# Tuning a nanobody against the REDY-like protein HapK

The target, HapK: MRIIALFNLKPDVAIADYESWAAKSDMPGVRSLVSVKDFNVYRTTGLLFADGAPPYQYVEILDITHMDEFQKDCASDLVSQLGAELANFADNAVFMTTELMMEG

The starting nanobody (VHH): EVQLQESGGGLVQAGGSLRLSCAASGRTSSIDATGWFRQAPGKEREFVAEILWFYGPTYYADSVKGRFTISRDNAKNTVYLQMNSLKPEDTAVYYCAAKDWRTGRYDYWGQGTQVTVSS

Computed backbone of the complex, before any changes:
Amino acid sequence: MRIIALFNLKPDVAIADYESWAAKSDMPGVRSLVSVKDFNVYRTTGLLFADGAPPYQYVEILDITHMDEFQKDCASDLVSQLGAELANFADNAVFMTTELMMEG
Amino acid sequence: EVQLQESGGGLVQAGGSLRLSCAASGRTSSIDATGWFRQAPGKEREFVAEILWFYGPTYYADSVKGRFTISRDNAKNTVYLQMNSLKPEDTAVYYCAAKDWRTGRYDYWGQGTQVTVSS
Repeated sequence: MRIIALFNLKPDVAIADYESWAAKSDMPGVRSLVSVKDFNVYRTTGLLFADGAPPYQYVEILDITHMDEFQKDCASDLVSQLGAELANFADNAVFMTTELMMEG
Repeated sequence: EVQLQESGGGLVQAGGSLRLSCAASGRTSSIDATGWFRQAPGKEREFVAEILWFYGPTYYADSVKGRFTISRDNAKNTVYLQMNSLKPEDTAVYYCAAKDWRTGRYDYWGQGTQVTVSS
């Protein structure tokens, strides 16, 4: 099952500071969870074939085993701490659950 | 089925504080967010606050920002709404609700608890 998160950094947050924290703390921490098969963070660079800023600076793609297992991991002190730290960088994250519509 | 039970409502003087609790039981693995809504007499139900399971982000209605705080106790399957600096306008029935991750909607509701703020 795939979870997608979208967010912008707060106005006073430097990209380098967020990305340093994400590389050192968020990605290793989330990847250590039993329910997490993979976790990647993408910085958007623009709109495809259009001018203007993307609506979100960052996209997280999180592949989990099952929602039941993931919910247990989200109750951990580790995830609570990562969430508290993320709040220093972004306060407008949107989280979406997805299922595969059709295999390719 | 998810069951939600609110507690902590009551009568309080303007400027006072109150803490609401929402205990969840049943198939709680279907929940990805818990929220508080309120309905004053003659008005439509309005969003107050919510907390998500992943990372625990919180969101608030503009009318309560800085005064109300939503929090979660994972060990007790309980969500709290700390209400400070209460105003007569906060008088309402407060409902706890849980969002089903499959529908993306608040499908589960408590019965409500009355909060009355006297001037």

The site on HapK combined helix residues such as Val30, Phe70, Cys74, Val79 and Leu86 with strand residues such as Leu62 and Phe95. It was largely hydrophobic, with some polar groups, including Asp26 and Gln71.

The starting nanobody met this surface mainly through CDR2, using Leu52, Phe54, Tyr55, Pro57 and Tyr59. Its CDR1 lay against the target's Asp68 and Gln71, while Trp101 in CDR3 and Asn74 in the framework added further contacts. Residues are numbered sequentially along each chain, without an antibody numbering scheme.

All structures here were computed rather than measured, so every effect on binding is a prediction. In each round, a script mutated the best design so far, called the incumbent.

## Round 1: S29R + F54L

The S29R + F54L variant was predicted to bind less strongly than the incumbent. The binder's Ser29 had hydrogen-bonded to HapK's Asp68 and Gln71, and its Phe54 had nestled among the target's Leu62, Phe70, Cys74, Val79 and Phe95.

The variant could not be placed reliably on the target. Leucine may have been too small for that hydrophobic pocket, though the bulky arginine could also have been responsible. The starting design stayed.

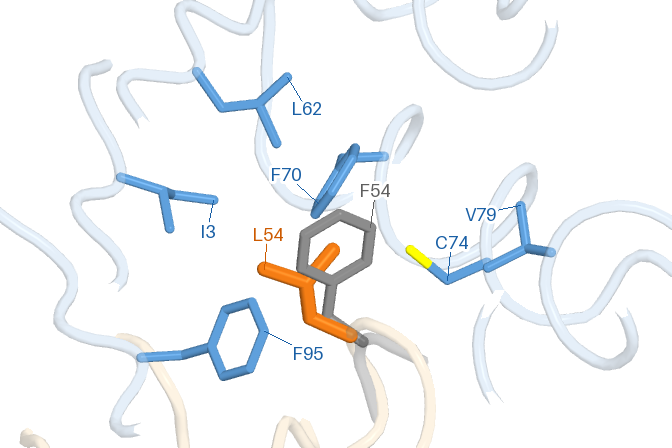
F54L is shown with the old side chain in gray, the new one in orange and target residues, including Leu62, Phe70 and Phe95, in blue. These views use one predicted model apiece and draw its polar contacts as dashes; some don't hold up in repeat predictions, and the text doesn't count them.

## Round 2: I31T

For I31T, the computed binding verdict was favorable. Ile31, in CDR1, had made a backbone hydrogen bond to the target's Gln71, whereas Thr31 only grazed that residue. A smaller, more polar side chain may suit this polar spot, but the contacts do not explain the gain. I31T was carried forward.

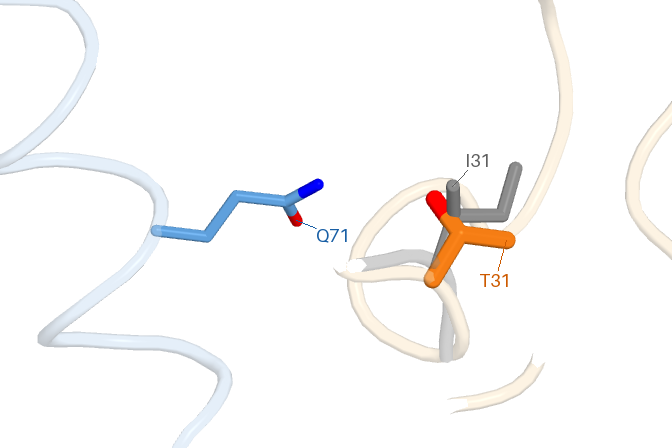
I31T is shown beside the target's Gln71.

## Round 3: S29N + T31N

The modeled grip of the S29N + T31N variant loosened. The binder's Ser29 had rested against HapK's Asp68 and bonded through its backbone to Gln71, which the binder's Thr31 also brushed. With two asparagines in CDR1, no dependable binding arrangement emerged. Polarity alone was apparently not enough for this loop, and neither mutation was kept.

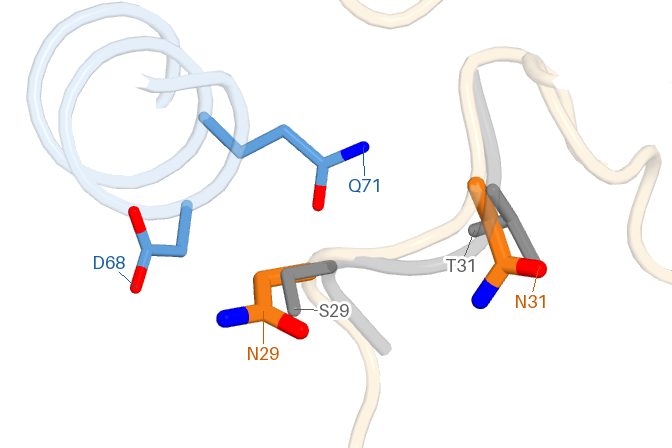
S29N + T31N is shown with the target's Asp68 and Gln71.

## Round 4: L52Y + F54K

Set against L52Y + F54K, the incumbent was predicted to be by far the better binder. Its Leu52 had leaned on the target's Phe95, and its Phe54 had occupied the adjoining pocket.

The variant had no convincing bound structure and was dropped. Burying a charged lysine among hydrophobic side chains is costly, which makes F54K a likely culprit, although its effect was not separated from that of L52Y.

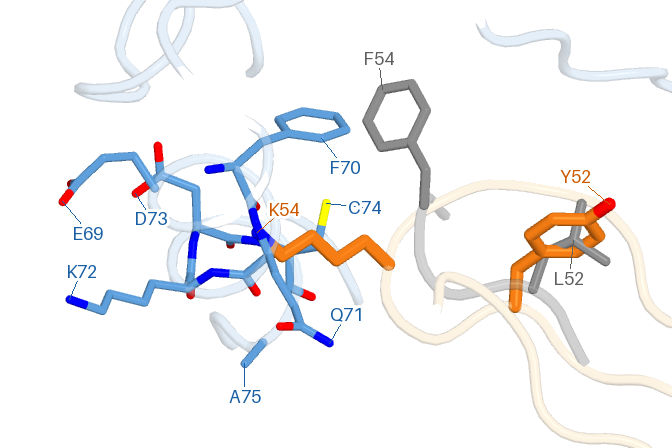
L52Y + F54K is laid onto the earlier design's pose, beside target residues Glu69 through Ala75.

## Round 5: F54W + P57L

Here is what F54W + P57L did to the binder: it raised predicted affinity. Trp54 kept all of the phenylalanine's partners and also reached the target's Val30 and Leu33. Leu57 retained the proline's contact with HapK's Phe95 and added Leu86. Both larger side chains plausibly covered more hydrophobic surface, so neither can take sole credit.

Elsewhere, the binder's Trp53 gained contact with target Cys74, while its Thr28 lost a backbone hydrogen bond to target Gln71. Its Ser29 and Tyr55 stopped packing against HapK's Asp68 and Asp26, respectively, though they were hydrogen-bonded to them. Both mutations joined I31T in the incumbent.

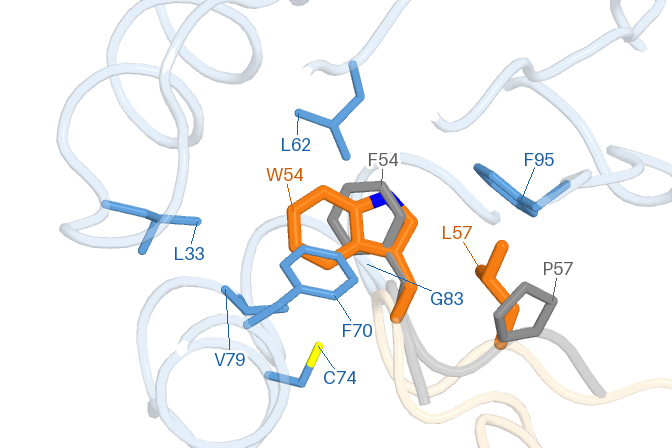
F54W + P57L is shown among target residues including Leu33, Phe70, Val79 and Phe95.

## Round 6: S29F + Y59F

With S29F + Y59F, predicted binding dropped. In CDR1, Phe29 traded the serine's hydrogen bond to target Asp68 for packing against it, along with a backbone bond to target Gln71.

In CDR2, Phe59 lacked the hydroxyl that had bonded to the backbone of HapK's Ala93, and it only skimmed that residue and Asp91. Losing either hydroxyl could account for the decline, and the incumbent stood.

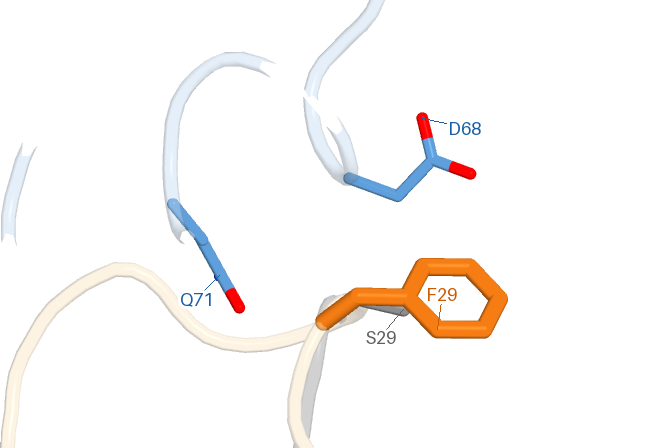
S29F is shown next to the target's Asp68 and Gln71.

## Round 7: D32T + Y55F

In the models, the D32T + Y55F variant seemed to bind far less strongly than the incumbent. The binder's Asp32 had made only glancing contact with target Thr97. Its Tyr55, however, had hydrogen-bonded to HapK's Asp26 while its ring lay among Val30, Leu82, Gly83, Leu86 and Phe95.

The variant found no reliable position and was discarded. Removing the tyrosine hydroxyl may have left the target's carboxylate without a partner in greasy surroundings, though this round could not rule out D32T.

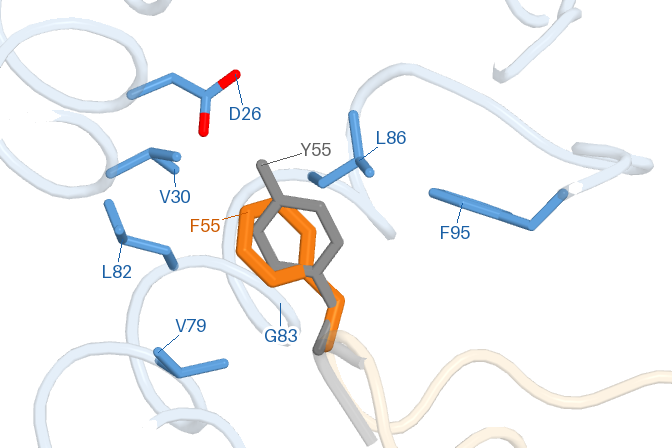
Y55F is shown with target residues including Asp26, Val30 and Leu86.

## Round 8: Y55Q + L57Q

For Y55Q + L57Q, the predicted verdict was strongly unfavorable. The binder's Tyr55 and Leu57 had both covered HapK's Leu86 and Phe95, and without them the complex could not be modeled with confidence. Glutamine can form hydrogen bonds, but a pair of flexible amides probably made a poor cover for this hydrophobic patch. The incumbent was unchanged.

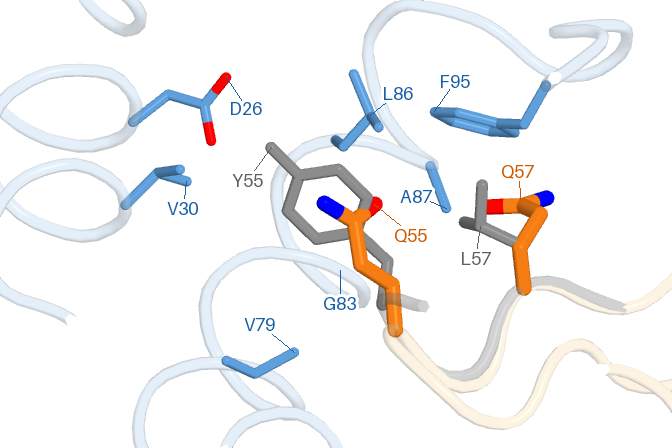
Y55Q + L57Q is laid onto the earlier design's pose, near the target's Asp26, Leu86 and Phe95.

## Round 9: Y55F + Y59I

The computed grip of the Y55F + Y59I variant loosened sharply. These mutations removed the CDR2 hydroxyls that had bonded to the target's Asp26 and to the backbone of its Ala93. No trustworthy pose remained, suggesting that hydrophobic contact alone could not hold the loop in place. The pair was rejected.

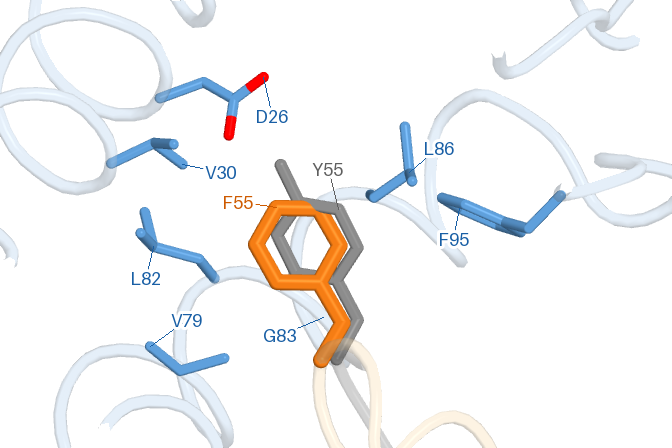
Y55F is shown amid target residues including Asp26, Leu82 and Gly83.

## Round 10: L52K + L57F

Compared with L52K + L57F, the incumbent was expected to remain the better binder. Phe57 kept the leucine's contacts with target Leu86 and Phe95 and extended to Ala87 and Ala93. Lys52, though, gave up the contact with HapK's Phe95 and found no lasting replacement. The loss at binder position 52 may have outweighed any benefit at 57, and neither mutation was retained.

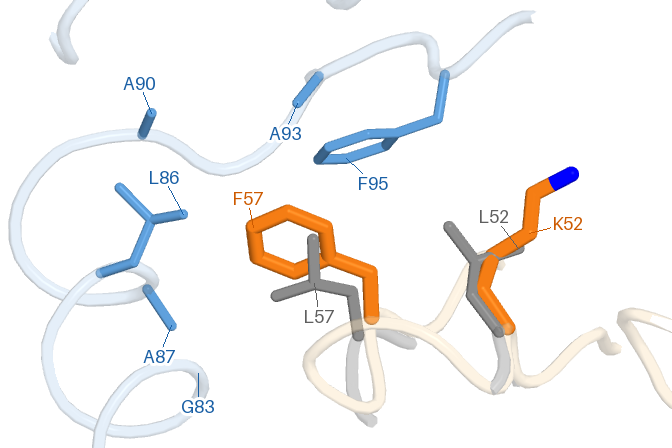
L52K + L57F is shown with target residues including Leu86, Ala87, Ala93 and Phe95.

## Round 11: W53M + L57W

The effect of W53M + L57W was to raise predicted affinity. Met53 touched the target's Gln71 and Cys74, just as the tryptophan had. Trp57 held on to HapK's Leu86 and Phe95 and spread across Ala87, Ala90, Asp91 and Ala93.

A broad indole ring is well suited to lying over small side chains such as alanine. That is a plausible source of the gain, although W53M may have contributed too. Both mutations entered the incumbent.

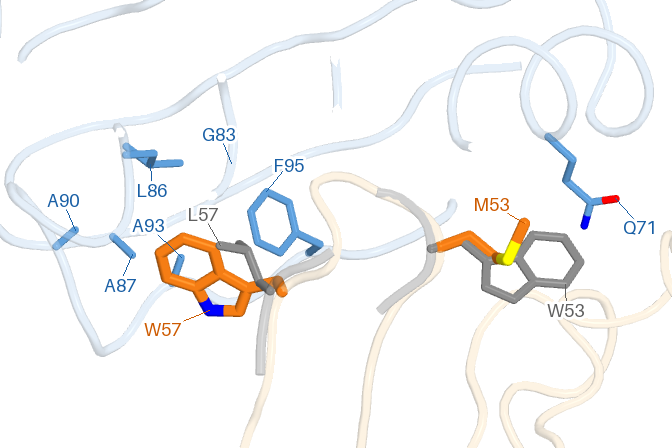
W53M + L57W is shown with target residues including Gln71, Leu86, Ala90 and Phe95.

## Round 12: W101I

Given W101I, modeled binding fell. In CDR3, Trp101 had spanned the target's Met1 and Met67, whereas isoleucine reached only Met67. Methionines pack well against aromatic rings, and the smaller side chain apparently could not bridge the two. Trp101 stayed.

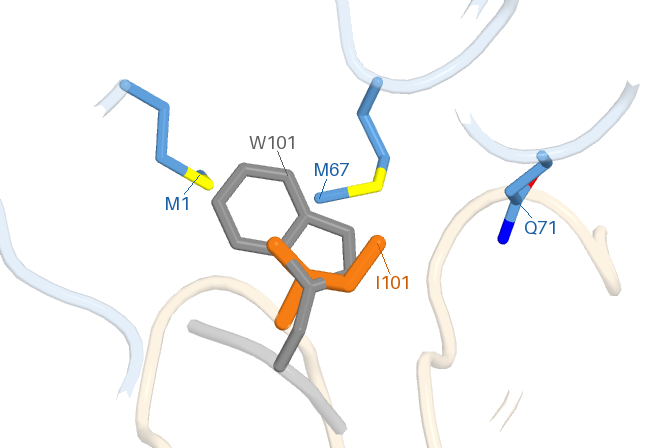
W101I is shown with the target's Met1, Met67 and Gln71.

## Round 13: W57M

The W57M variant was predicted to hold the target less strongly than the incumbent did. Met57 kept contact with HapK's Phe95 but lost Leu86, Ala87, Ala90, Asp91 and Ala93. A new backbone hydrogen bond from the binder's Trp101 to target Thr97 did not make up the difference.

As a single mutation, this supported the idea that position 57 benefits from breadth as well as hydrophobicity. Trp57 was retained.

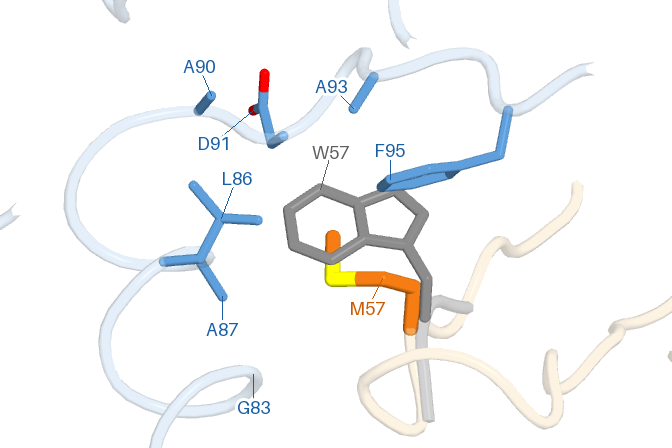
W57M is shown against target residues including Leu86, Ala90, Asp91 and Phe95.

## Round 14: T31D + Y55R

For T31D + Y55R, the computed binding verdict was neutral. In this incumbent, Thr31 had a backbone hydrogen bond to target Gln71, which Asp31 scarcely touched. Arg55 replaced the tyrosine's hydrogen bond with salt bridges to HapK's Asp26 and Glu60. It still lay against the target's Gly83, Leu86 and Phe95, but lost Val30 and Leu82.

Arginine may do a similar job to tyrosine, reaching past hydrophobic residues to deliver a polar tip to an acid. The separate effects of the two mutations were unknown, and the tie left the incumbent in place.

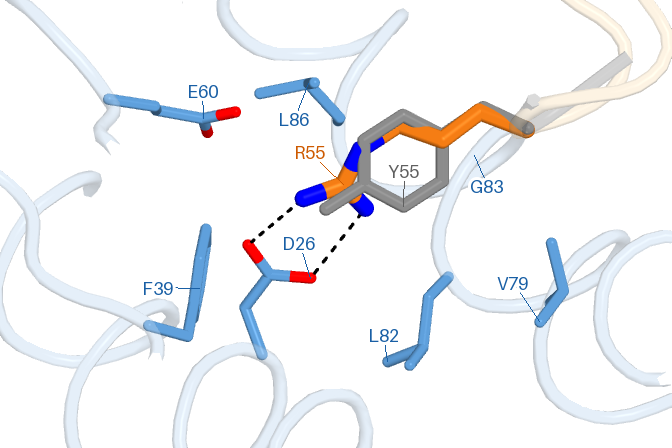
Y55R is shown with target residues including Asp26, Glu60 and Leu86.

## Round 15: Y55G

The predicted grip of the Y55G variant loosened greatly. Glycine removed both the bond to target Asp26 and the ring that had filled the space beside it, and the nanobody no longer settled into a credible pose. Extra flexibility in CDR2 may have added to the damage. Tyr55 stayed.

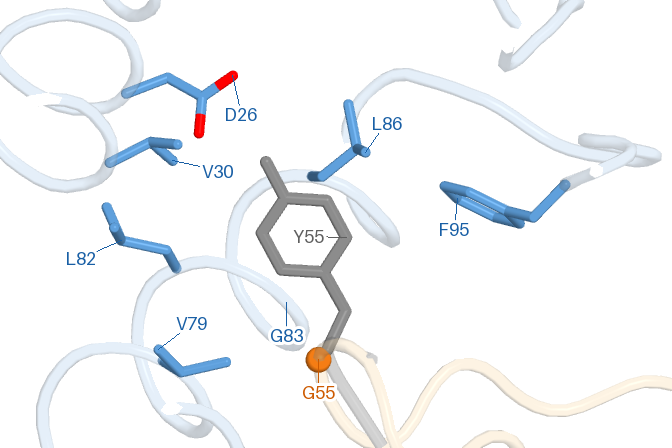
Y55G is shown with target residues including Asp26, Val30 and Phe95.

## Round 16: Y55F

Against Y55F alone, the incumbent was computed to be much the better binder, and it was kept. Phenylalanine preserved the ring and removed only the hydroxyl, yet the variant could not be positioned with any certainty.

This was the cleanest evidence that the hydroxyl mattered, most likely through its bond to the target's Asp26. It also suggested that Y55F could have been enough to cause the losses in rounds 7 and 9.

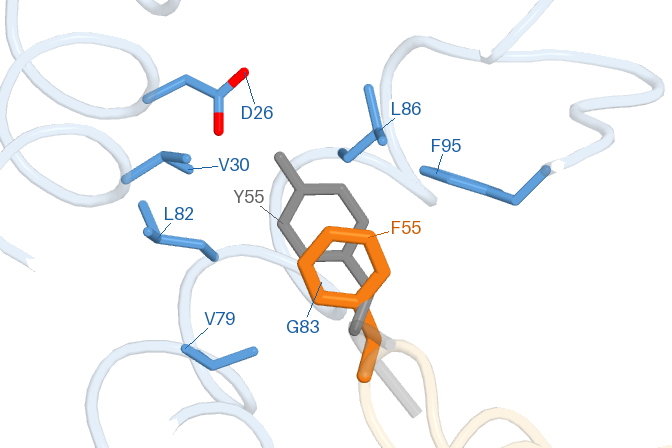
Y55F is shown beside target residues including Asp26, Val79 and Leu82.

## Round 17: T31A + W54I

Here is what T31A + W54I did: it lowered predicted affinity by a wide margin. The binder's Thr31 had bonded to target Gln71 through its backbone, which alanine could in principle also do. Isoleucine, by contrast, could hardly match the reach of Trp54 across the pocket lined by HapK's Val30, Leu33, Leu62 and Phe70.

An underfilled pocket is the likelier explanation, but there was no reliable structure to confirm it. Both mutations were dropped.

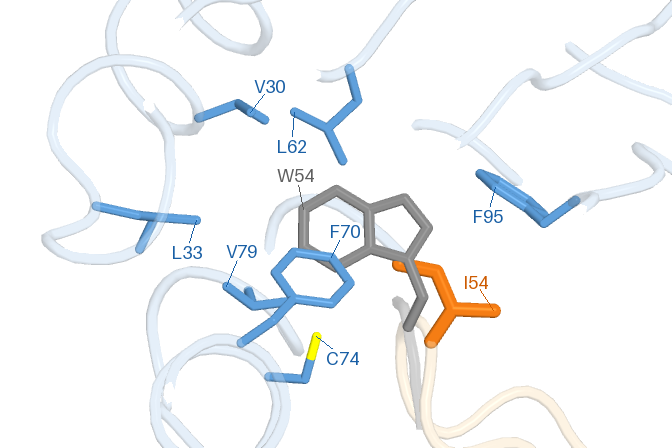
W54I is shown among target residues including Val30, Leu33, Leu62 and Phe70.

## Round 18: T28Y + Y55F

With T28Y + Y55F, modeled binding dropped steeply. Thr28, in CDR1, had only brushed the target's Gln71, while the binder's Tyr55 had supplied the bond to target Asp26. The variant gave no convincing complex and was set aside. Y55F had done similar harm alone, and a tyrosine at position 28 did not rescue it.

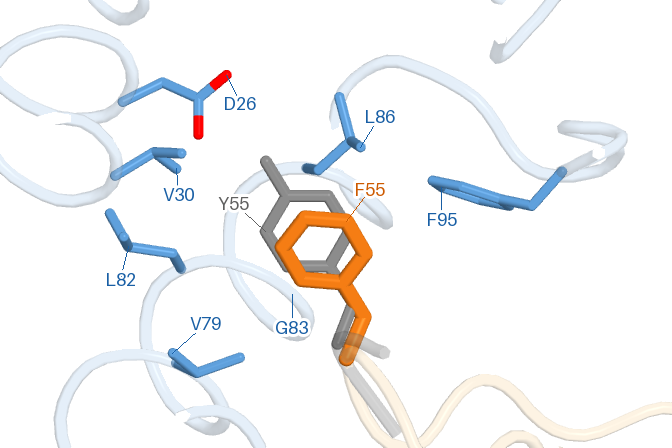
Y55F is shown with target residues including Asp26, Gly83 and Leu86.

## The final design

The best design was the incumbent from round 11: EVQLQESGGGLVQAGGSLRLSCAASGRTSSTDATGWFRQAPGKEREFVAEILMWYGWTYYADSVKGRFTISRDNAKNTVYLQMNSLKPEDTAVYYCAAKDWRTGRYDYWGQGTQVTVSS

It differed from the start by I31T + W53M + F54W + P57W and was predicted to bind far better, although confidence in its modeled interface was only moderate.

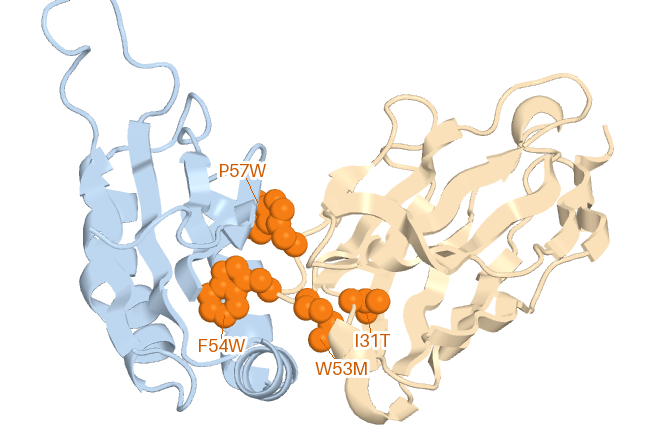
The whole final complex is shown with the target in pale blue, the binder in pale orange and the side chains that differ from the start as orange spheres.

## What HapK wants from a binder

The predictions favor an interface carried by large aromatic residues in CDR2. At binder position 54, they favor tryptophan in the hydrophobic pocket around the target's Leu62, Phe70 and Val79. Variants with leucine, isoleucine or lysine there all fared worse, though every change at 54 came with a second mutation. At position 57, they favor another tryptophan, broad enough to cover the patch from HapK's Leu86 to Phe95.

Binder position 55 appears to need a side chain that both packs against hydrophobic residues and reaches the target's Asp26 with a polar group. Tyrosine did this, and arginine, tested alongside T31D, was a possible alternative. The predictions argue strongly against phenylalanine or glycine there, and against glutamines at both 55 and 57.

Around that core, the models favor keeping the binder's Trp101 across the target's Met1 and Met67. More tentatively, they favor a hydrophobic Leu52 against target Phe95 and the Tyr59 hydroxyl on the backbone of target Ala93. In CDR1 they lean toward the small, polar Ser29 and Thr31, since no variant with a larger residue at 29 improved predicted binding.